Student: What surface of the target does this nanobody cover?

Tutor: The target is a glutaredoxin domain-containing protein from Bacillota. The starting binder covers its Cys-Pro-Asp-Cys motif, the helix leading away from it, and nearby hydrophobic side chains. All structures and binding outcomes here are predictions from a modeled interface, not measurements.

Student: The target sequence is: MINKKVVFGSSMCPDCIVMKNELDKRGIKYLYLDINENLANLKKFLIFRENSAFDFAKKNGSIGIPAMVINDGEKIIFSIEEFDKLF

The starting nanobody is: QVQLVESGGGLVQPGGSLRLSCAASGFDSDEYAYYAMGWFRQAPGQGLEAVAAISGRGGYTYYADSVKGRFTISRDNSKNTLYLQMNSLRAEDTAVYYCAAVKPGFGMSLGPSYYWGQGTLVTVSS

The predicted pose of the binder on its target:
């Protein structure tokens, strides 16, 4: 089974920067979509943001990035710590 | 209300050193430790550049290639403070330096998750 990984983030977000750097250091394959660079990335993110995994962000007025969307939304995680628990 | 205030900027000769501080206020007890912190800079006529970043507990760091080996990011969560030690400074390091704080995407905290300071000017000149 292929574990497709898409990370939504921003180059102006320290937490996103740290996650991206750590994934790159480990040689993990993923697609990085910066939501500040173009509206297409933001639009894709907003579709996934409807998932209940983002309820914490929606309730708190937070964007909810970085967000790693695995297998088109079968699992959504928000930290390296969560990544380590799955892989 | 969360506020970030940078300090420690100034005029320094090439090869010199400066230590920037970012004092965070308005966080509840231990809340600061959940935030990832970063230093960004903007030189005249240039866009904003990420310089360094550090995770909440300090376990993960990032440095731009242009500063690796010269700059060290650190944080003291007991003082709600972020630091940037800048050594071997060069003219191209001249910029306004900003600190930023962001709560990870799965936090327990309420309210906005993204804050910026006002900036501190670093000038590296003979």
């Amino acid at each position: 089974m292929i574990n497709k990984k898409v990370v939504f983030g921003s180059s102006m977000c320290p937490d996103c920067i740290v996650m991206k750097n750590e994934l790159d250091k480990r040689g993990i394959k993923y697609l990085y979509l910066d939501i500040n660079e173009n509206l297409a990335n933001l639009k894709k993110f907003l579709i996934f943001r409807e998932n209940s995994a983002f309820d914490f962000a929606k309730k708190n007025g937070s964007i909810g990035i970085p967000a790693m969307v695995i297998n088109d939304g079968e699992k959504i995680i928000f930290s390296i710590e969560e990544f380590d628990k799955l892989f | 209300q969360v506020q970030l205030v940078e300090s420690g900027g100034g005029l320094v000769q090439p090869g010199g050193s400066l230590r920037l501080s970012c004092a965070a206020s308005g966080f509840d007890s231990d809340e600061y430790a959940y935030y990832a912190m970063g230093w960004f800079r903007q030189a005249p006529g240039q866009g904003l550049e990420a310089v360094a970043a550090i995770s909440g507990r300090g376990g993960y760091t990032y440095y731009a290639d242009s500063v690796k080996g010269r700059f060290t990011i650190s944080r003291d969560n007991s003082k709600n403070t972020l630091y940037l030690q800048m050594n071997s400074l060069r003219a191209e390091d001249t910029a306004v330096y900003y600190c930023a704080a962001v709560k990870p995407g799965f936090g327990m905290s309420l309210g906005p998750s993204y804050y910026w300071g006002q900036g501190t000017l670093v000038t590296v000149s003979s």

With sequential rather than antibody numbering, what touches what?

Tutor: Binder Ala36, Phe40, Ala53 and Val102 surround target Pro14. In CDR2, Tyr60 and Tyr62 lie along the target helix. In CDR3, Phe106 meets target Phe56, and Tyr114 reaches target Met12.

Student: How does the binder fare with Gly105Asp and Phe106Arg?

Tutor: This variant ranks lower than the start, our incumbent. Gly105 grazes target Asp15, so an aspartate might be repelled, and the ring against target Phe56 is replaced too. No reliable pose emerges, and neither mutation can be blamed alone.

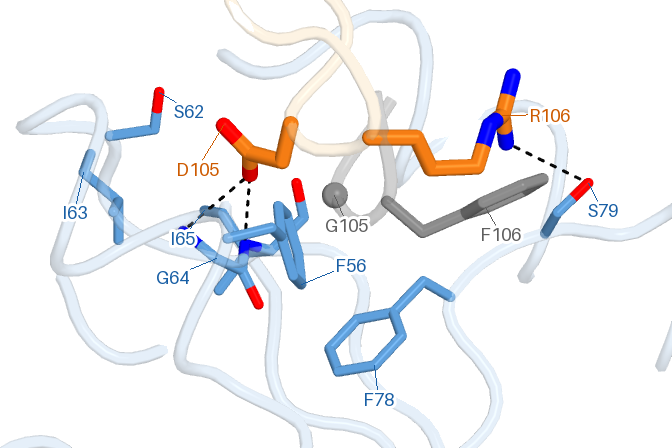
Gly105Asp and Phe106Arg near target Phe56 and Phe78, with old side chains gray, new ones orange and target residues blue. Each close-up shows one of several predicted models, with close polar atoms joined by dashes; the text goes by what most predictions agree on, which may be fewer bonds.

Student: What about Gly38Ile in CDR1?

Tutor: It ranks far lower. Gly38 just reaches target Pro14, and there may be no room for a branched side chain, though the variant's placement is uncertain.

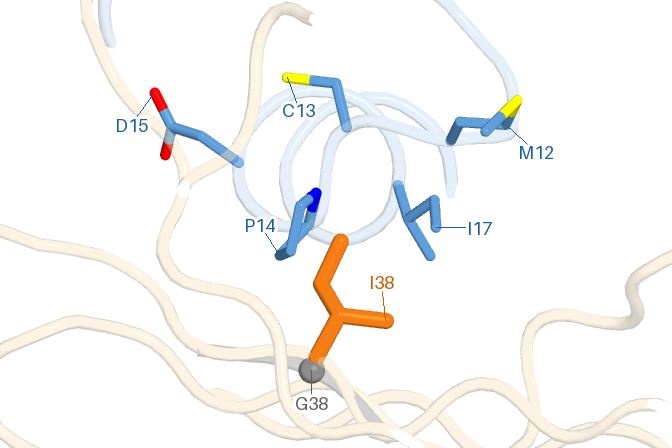
Gly38Ile laid onto the earlier pose, near target Pro14 and Ile17.

Student: And Gly38Asp?

Tutor: The calculation disfavors it and gives no dependable pose. With both hydrophobic and charged replacements losing, space beside target Pro14 seems tight.

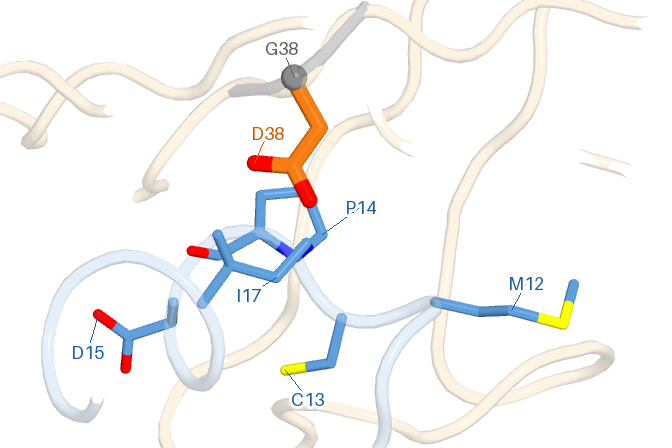
Gly38Asp laid onto the earlier pose, near target Pro14 and Asp15.

Student: What happens with Pro104Asn and Gly105Ser?

Tutor: The pair ranks lower. Both original CDR3 residues brush target Asp15. The loop's shape may change, but the new contacts are too uncertain to explain the result.

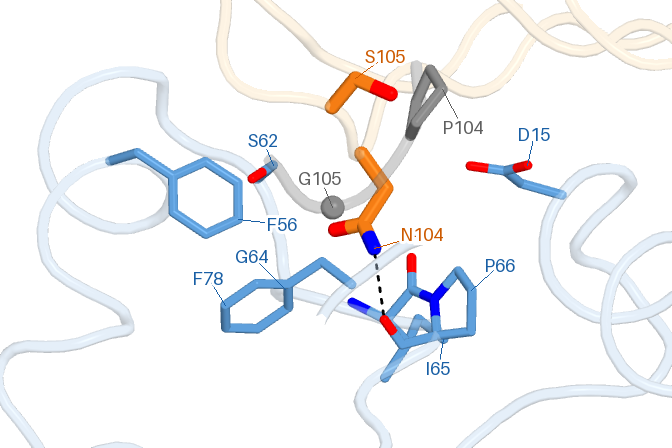
Pro104Asn and Gly105Ser near target Asp15, Ile65 and Pro66.

Student: And Tyr60Leu with Gly105Arg?

Tutor: This variant is disfavored. It removes a ring resting on target Val18, Glu22 and Ile80 and adds bulk near target Ile65 and Pro66. Either could matter, and no clear pose results.

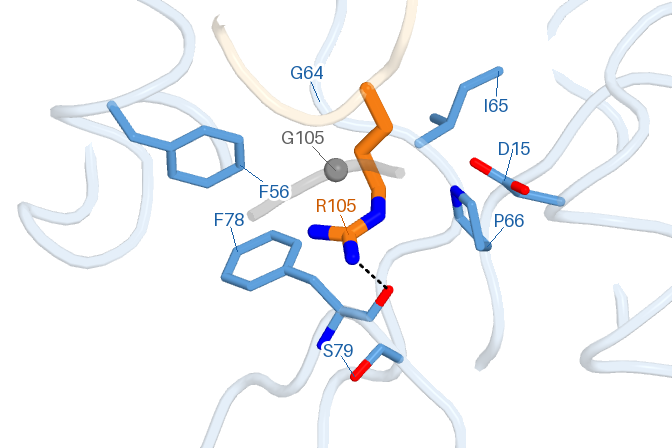
Gly105Arg near target Asp15, Ile65 and Phe78.

Student: How does Gly107Asn do?

Tutor: It ranks lower. This CDR3 glycine has no consistent target contact and the variant cannot be placed reliably, so contacts offer no explanation.

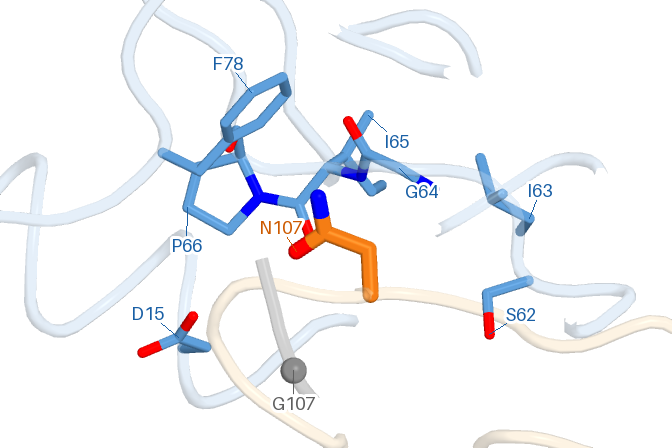
Gly107Asn laid onto the earlier pose, near target Gly64 and Ile65.

Student: What about Tyr62Asn?

Tutor: The calculation strongly disfavors it. Tyr62 lies against target Ile17 and Asn21. The new pose is uncertain, but a small amide probably cannot cover the same surface.

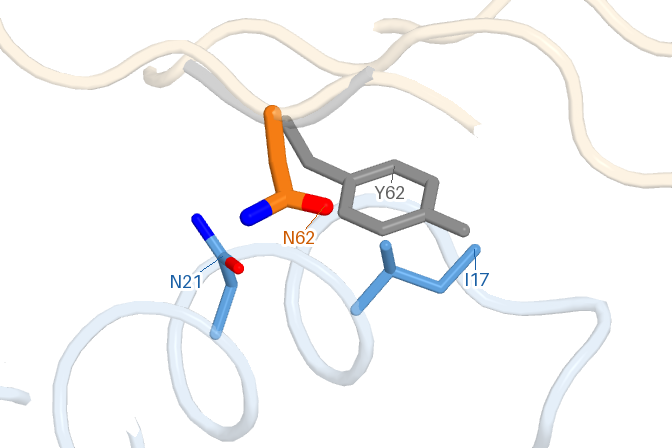
Tyr62Asn laid onto the earlier pose, beside target Ile17 and Asn21.

Student: And Tyr60Lys?

Tutor: It ranks lower, without a settled pose. Lysine could in principle pair with target Glu22, but lacks the broad ring that covers target Val18 and Ile80.

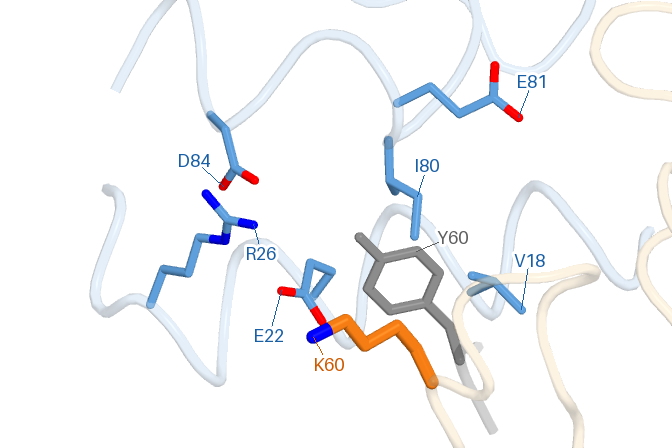
Tyr60Lys near target Val18, Glu22 and Ile80.

Student: What does Tyr114Val do?

Tutor: It is disfavored. Tyr114 hydrogen-bonds to the backbone of target Met12, which a valine side chain cannot do. That is a plausible cause, though the new arrangement is unresolved.

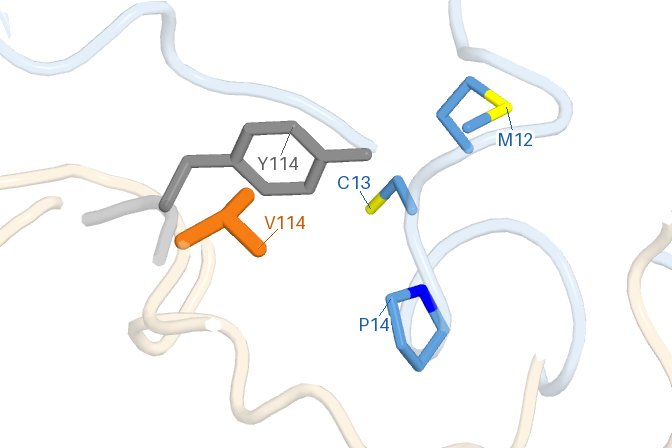
Tyr114Val near target Met12, Cys13 and Pro14.

Student: How about Tyr62Leu?

Tutor: It ranks far lower, so the start remains the incumbent. There is no trustworthy pose, but hydrophobicity alone seems insufficient against target Ile17 and Asn21. Both replacements suggest a need for tyrosine's reach or flat face.

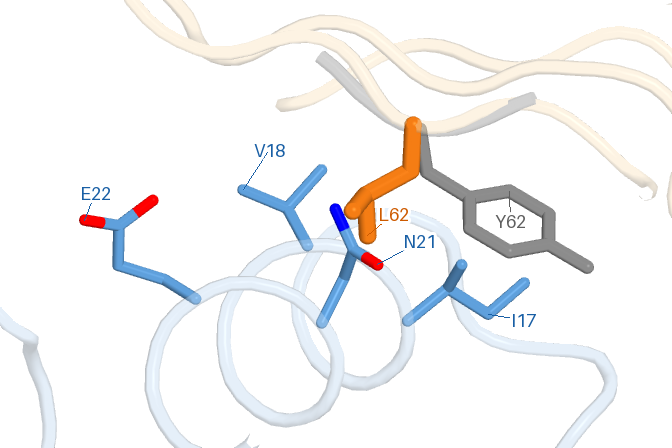
Tyr62Leu laid onto the earlier pose, near target Ile17 and Asn21.

Student: What about Gly58Arg?

Tutor: It ranks higher and becomes the incumbent. This CDR2 glycine has no lasting contact, whereas arginine rests on target Glu81 and forms a salt bridge with target Asp84. Reaching this acidic helix with a long, positive side chain apparently outweighs binder Tyr60 losing touch with target Val18.

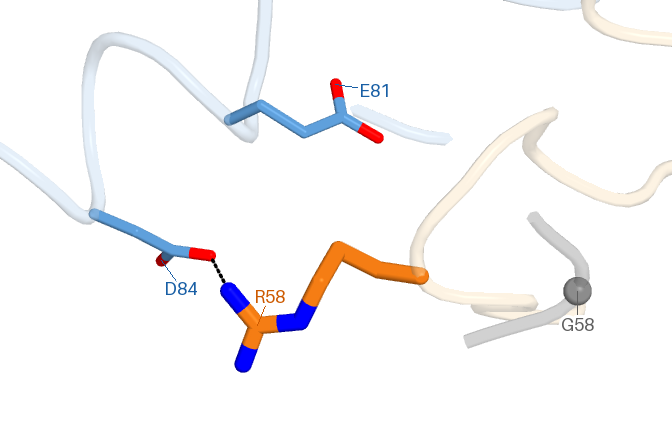
Gly58Arg beside target Glu81 and Asp84, with the old binder laid onto the new pose.

Student: And Pro104Ser with Phe106Arg?

Tutor: The calculation favors the pair, and both carry forward. In the incumbent, Pro104 touches target Ser79, and Phe106 meets target Phe56, Asn60 and Ser62. Now Ser104 hydrogen-bonds to target Asp15, while Arg106 lies against target Phe56 and Phe78 and forms a salt bridge with Glu82. Arginine plausibly suits aromatic rings bordered by an acid.

Elsewhere, binder Tyr60 regains target Val18 and binder Val102 gains target Cys13, while hydrogen bonds from binder Tyr60, Gly105 and Gly107 disappear. Neither mutation earns sole credit, and Phe106Arg also appears in the lower-ranking pair with Gly105Asp.

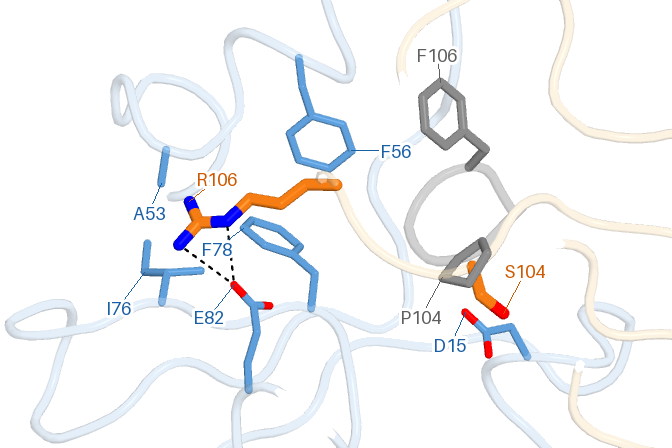
Pro104Ser and Phe106Arg near target Asp15, Phe56, Phe78 and Glu82, with the old binder laid onto the new pose.

Student: How does Tyr60Phe compare?

Tutor: It ranks about level, so the incumbent keeps tyrosine. Phenylalanine preserves the packing against target Val18, Glu22 and Ile80 but drops a hydrogen bond to target Arg26. The ring seems to matter more than the hydroxyl.

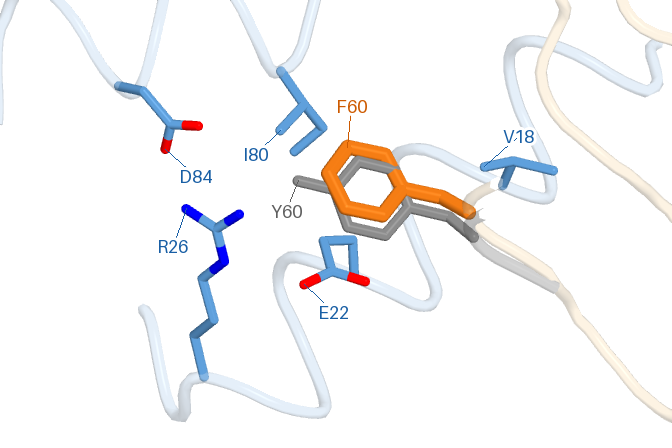
Tyr60Phe near target Val18, Glu22, Arg26 and Ile80.

Student: What about Lys103Arg in CDR3?

Tutor: It ranks higher and is kept. Lysine skims target Asp15, while arginine has no steady partner. Binder Leu110 gains contact with target Ile65, but binder Arg58 and Val102 lose target Glu81 and Cys13, respectively. These shifts do not clearly explain the gain.

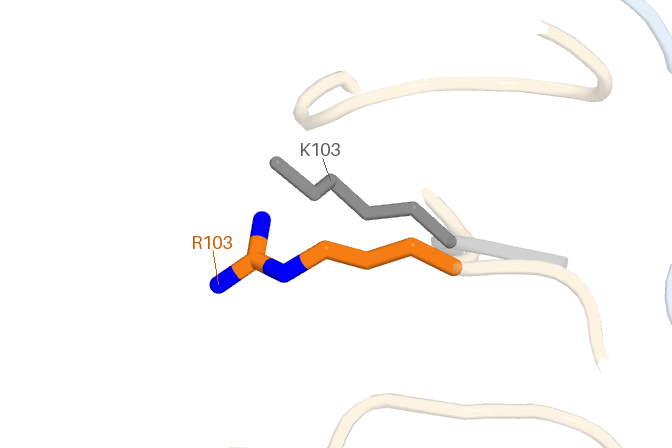
Lys103Arg, with no target residue close enough to be drawn.

Student: And Gly56Ala with Leu110Tyr?

Tutor: This variant is favored and becomes the incumbent. In CDR2, Ala56 grazes target Glu81, where glycine has no regular contact. In CDR3, Leu110 lies against target Cys13, Ile63 and Ile65, with a backbone hydrogen bond to Ile63, whereas Tyr110 only brushes target Asn60. The backbone of binder Ser109 gains a hydrogen bond to that asparagine, and binder Tyr60 loses target Val18. CDR3 may settle differently, but the contacts leave the gain unexplained.

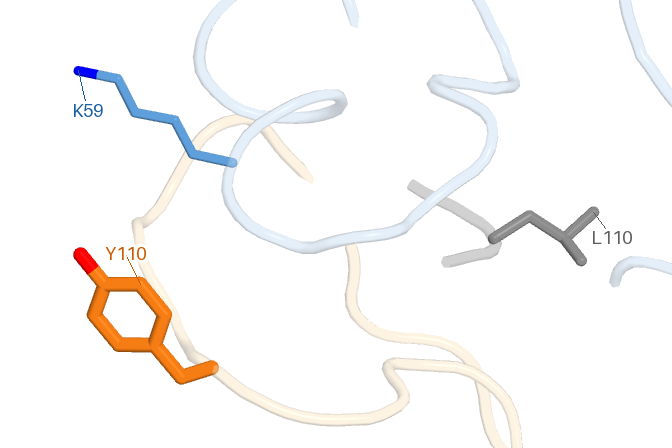
Leu110Tyr near target Lys59, with the old binder laid onto the new pose.

Student: What happens with Met37Ile and Arg58Asn?

Tutor: Together they rank far lower. In the incumbent, Met37 of CDR1 lightly touches target Pro14, and Arg58 again rests on target Glu81. The variant has no reliable pose. Lost reach and charge, or new branching in CDR1, could be responsible.

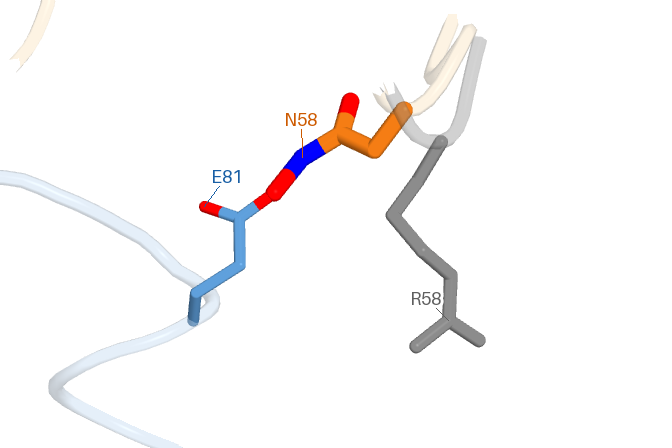
Arg58Asn beside target Glu81.

Student: And Ser55Val with Arg103Lys?

Tutor: The pair is strongly disfavored. Binder position 55 still meets target Val18, and position 103 grazes target Asp15 before and after. However, binder Ala53 loses target Ile17, and binder Arg106 and Gly107 lose hydrogen bonds to the target's Ile76 backbone and Asn60, respectively. A new bond from the binder's Gly105 backbone to target Asp15 apparently fails to compensate. The mutations' shares cannot be separated.

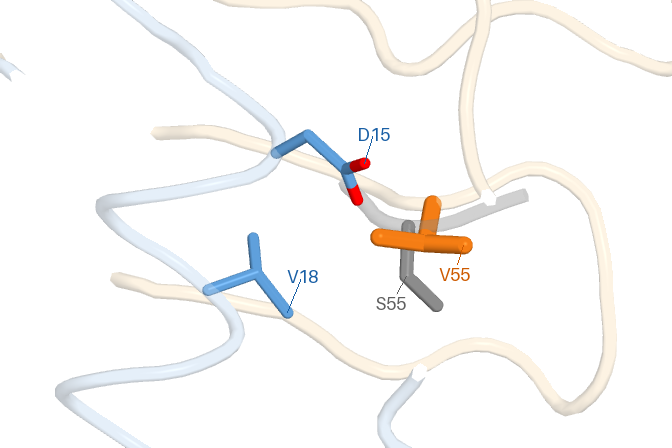
Ser55Val near target Asp15 and Val18.

Student: How does Tyr60Lys fare on this incumbent?

Tutor: It ranks far lower. Lysine still touches target Glu22 but loses the contact with target Ile80. It also replaces a hydrogen bond to target Arg26 with a nearby like charge. Since phenylalanine is tolerated, lost packing and repulsion are likelier causes than the missing bond.

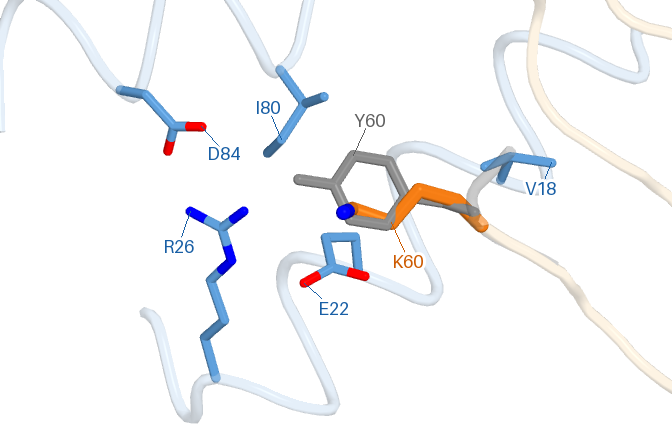
Tyr60Lys near target Glu22, Arg26 and Ile80.

Student: What about Met37Leu?

Tutor: It ranks lower. Both side chains only skim target Pro14, but the binder's Gly107 backbone loses its hydrogen bond to target Asn60. Methionine may support CDR3 indirectly.

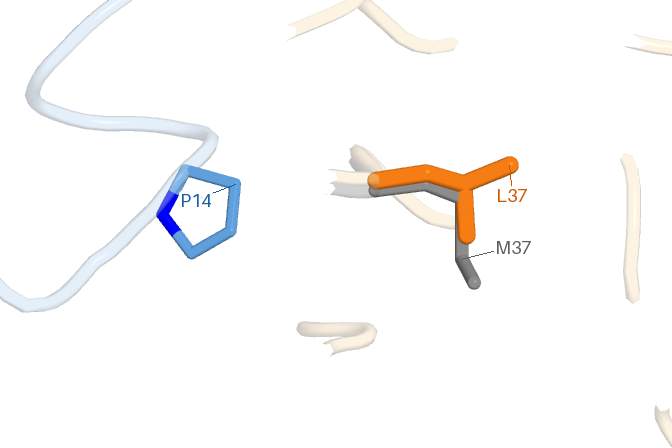
Met37Leu beside target Pro14.

Student: Which design ranks highest overall?

Tutor: The incumbent carrying Gly56Ala, Gly58Arg, Lys103Arg, Pro104Ser, Phe106Arg and Leu110Tyr. It ranks far higher than the start, with a confidently predicted interface.

Its sequence is: QVQLVESGGGLVQPGGSLRLSCAASGFDSDEYAYYAMGWFRQAPGQGLEAVAAISARRGYTYYADSVKGRFTISRDNSKNTLYLQMNSLRAEDTAVYYCAAVRSGRGMSYGPSYYWGQGTLVTVSS

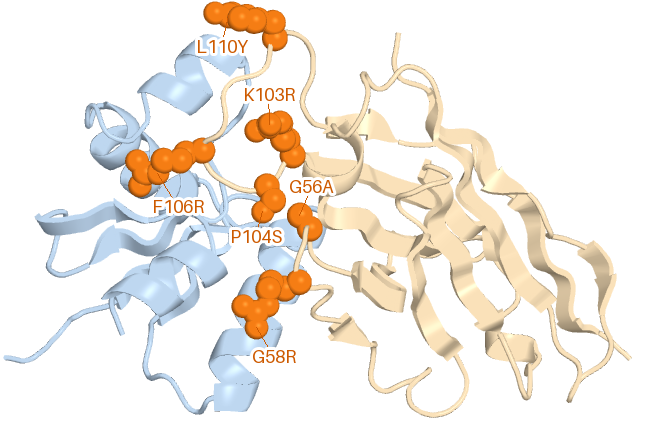
The final complex, with the target pale blue, the binder pale orange and side chains that differ from the start as orange spheres.

Student: So what does this target want from a binder?

Tutor: The predictions favor a close fit around target Pro14, with binder Gly38 and Met37 retained. Binder Ala36, Phe40, Ala53 and Val102 supply the packing there, though no variant tests them. Along the target's helices, the calculation prefers an aromatic ring at binder position 60, tyrosine at 62, and arginine at 58 facing the acidic patch.

In CDR3, it favors Ser104 and Arg106 together, serine bonding to target Asp15 and arginine spanning target Phe56, Phe78 and Glu82. It also favors binder Tyr114 for its bond to the target backbone and, for less clear reasons, Arg103 and the Ala56 and Tyr110 pair.

On the binder, the predictions argue against larger residues at 38, lysine at 60, asparagine or leucine at 62, asparagine at 107 and valine at 114. Replacing Gly105 or Ser55 also looks risky, although that evidence comes only from paired mutations.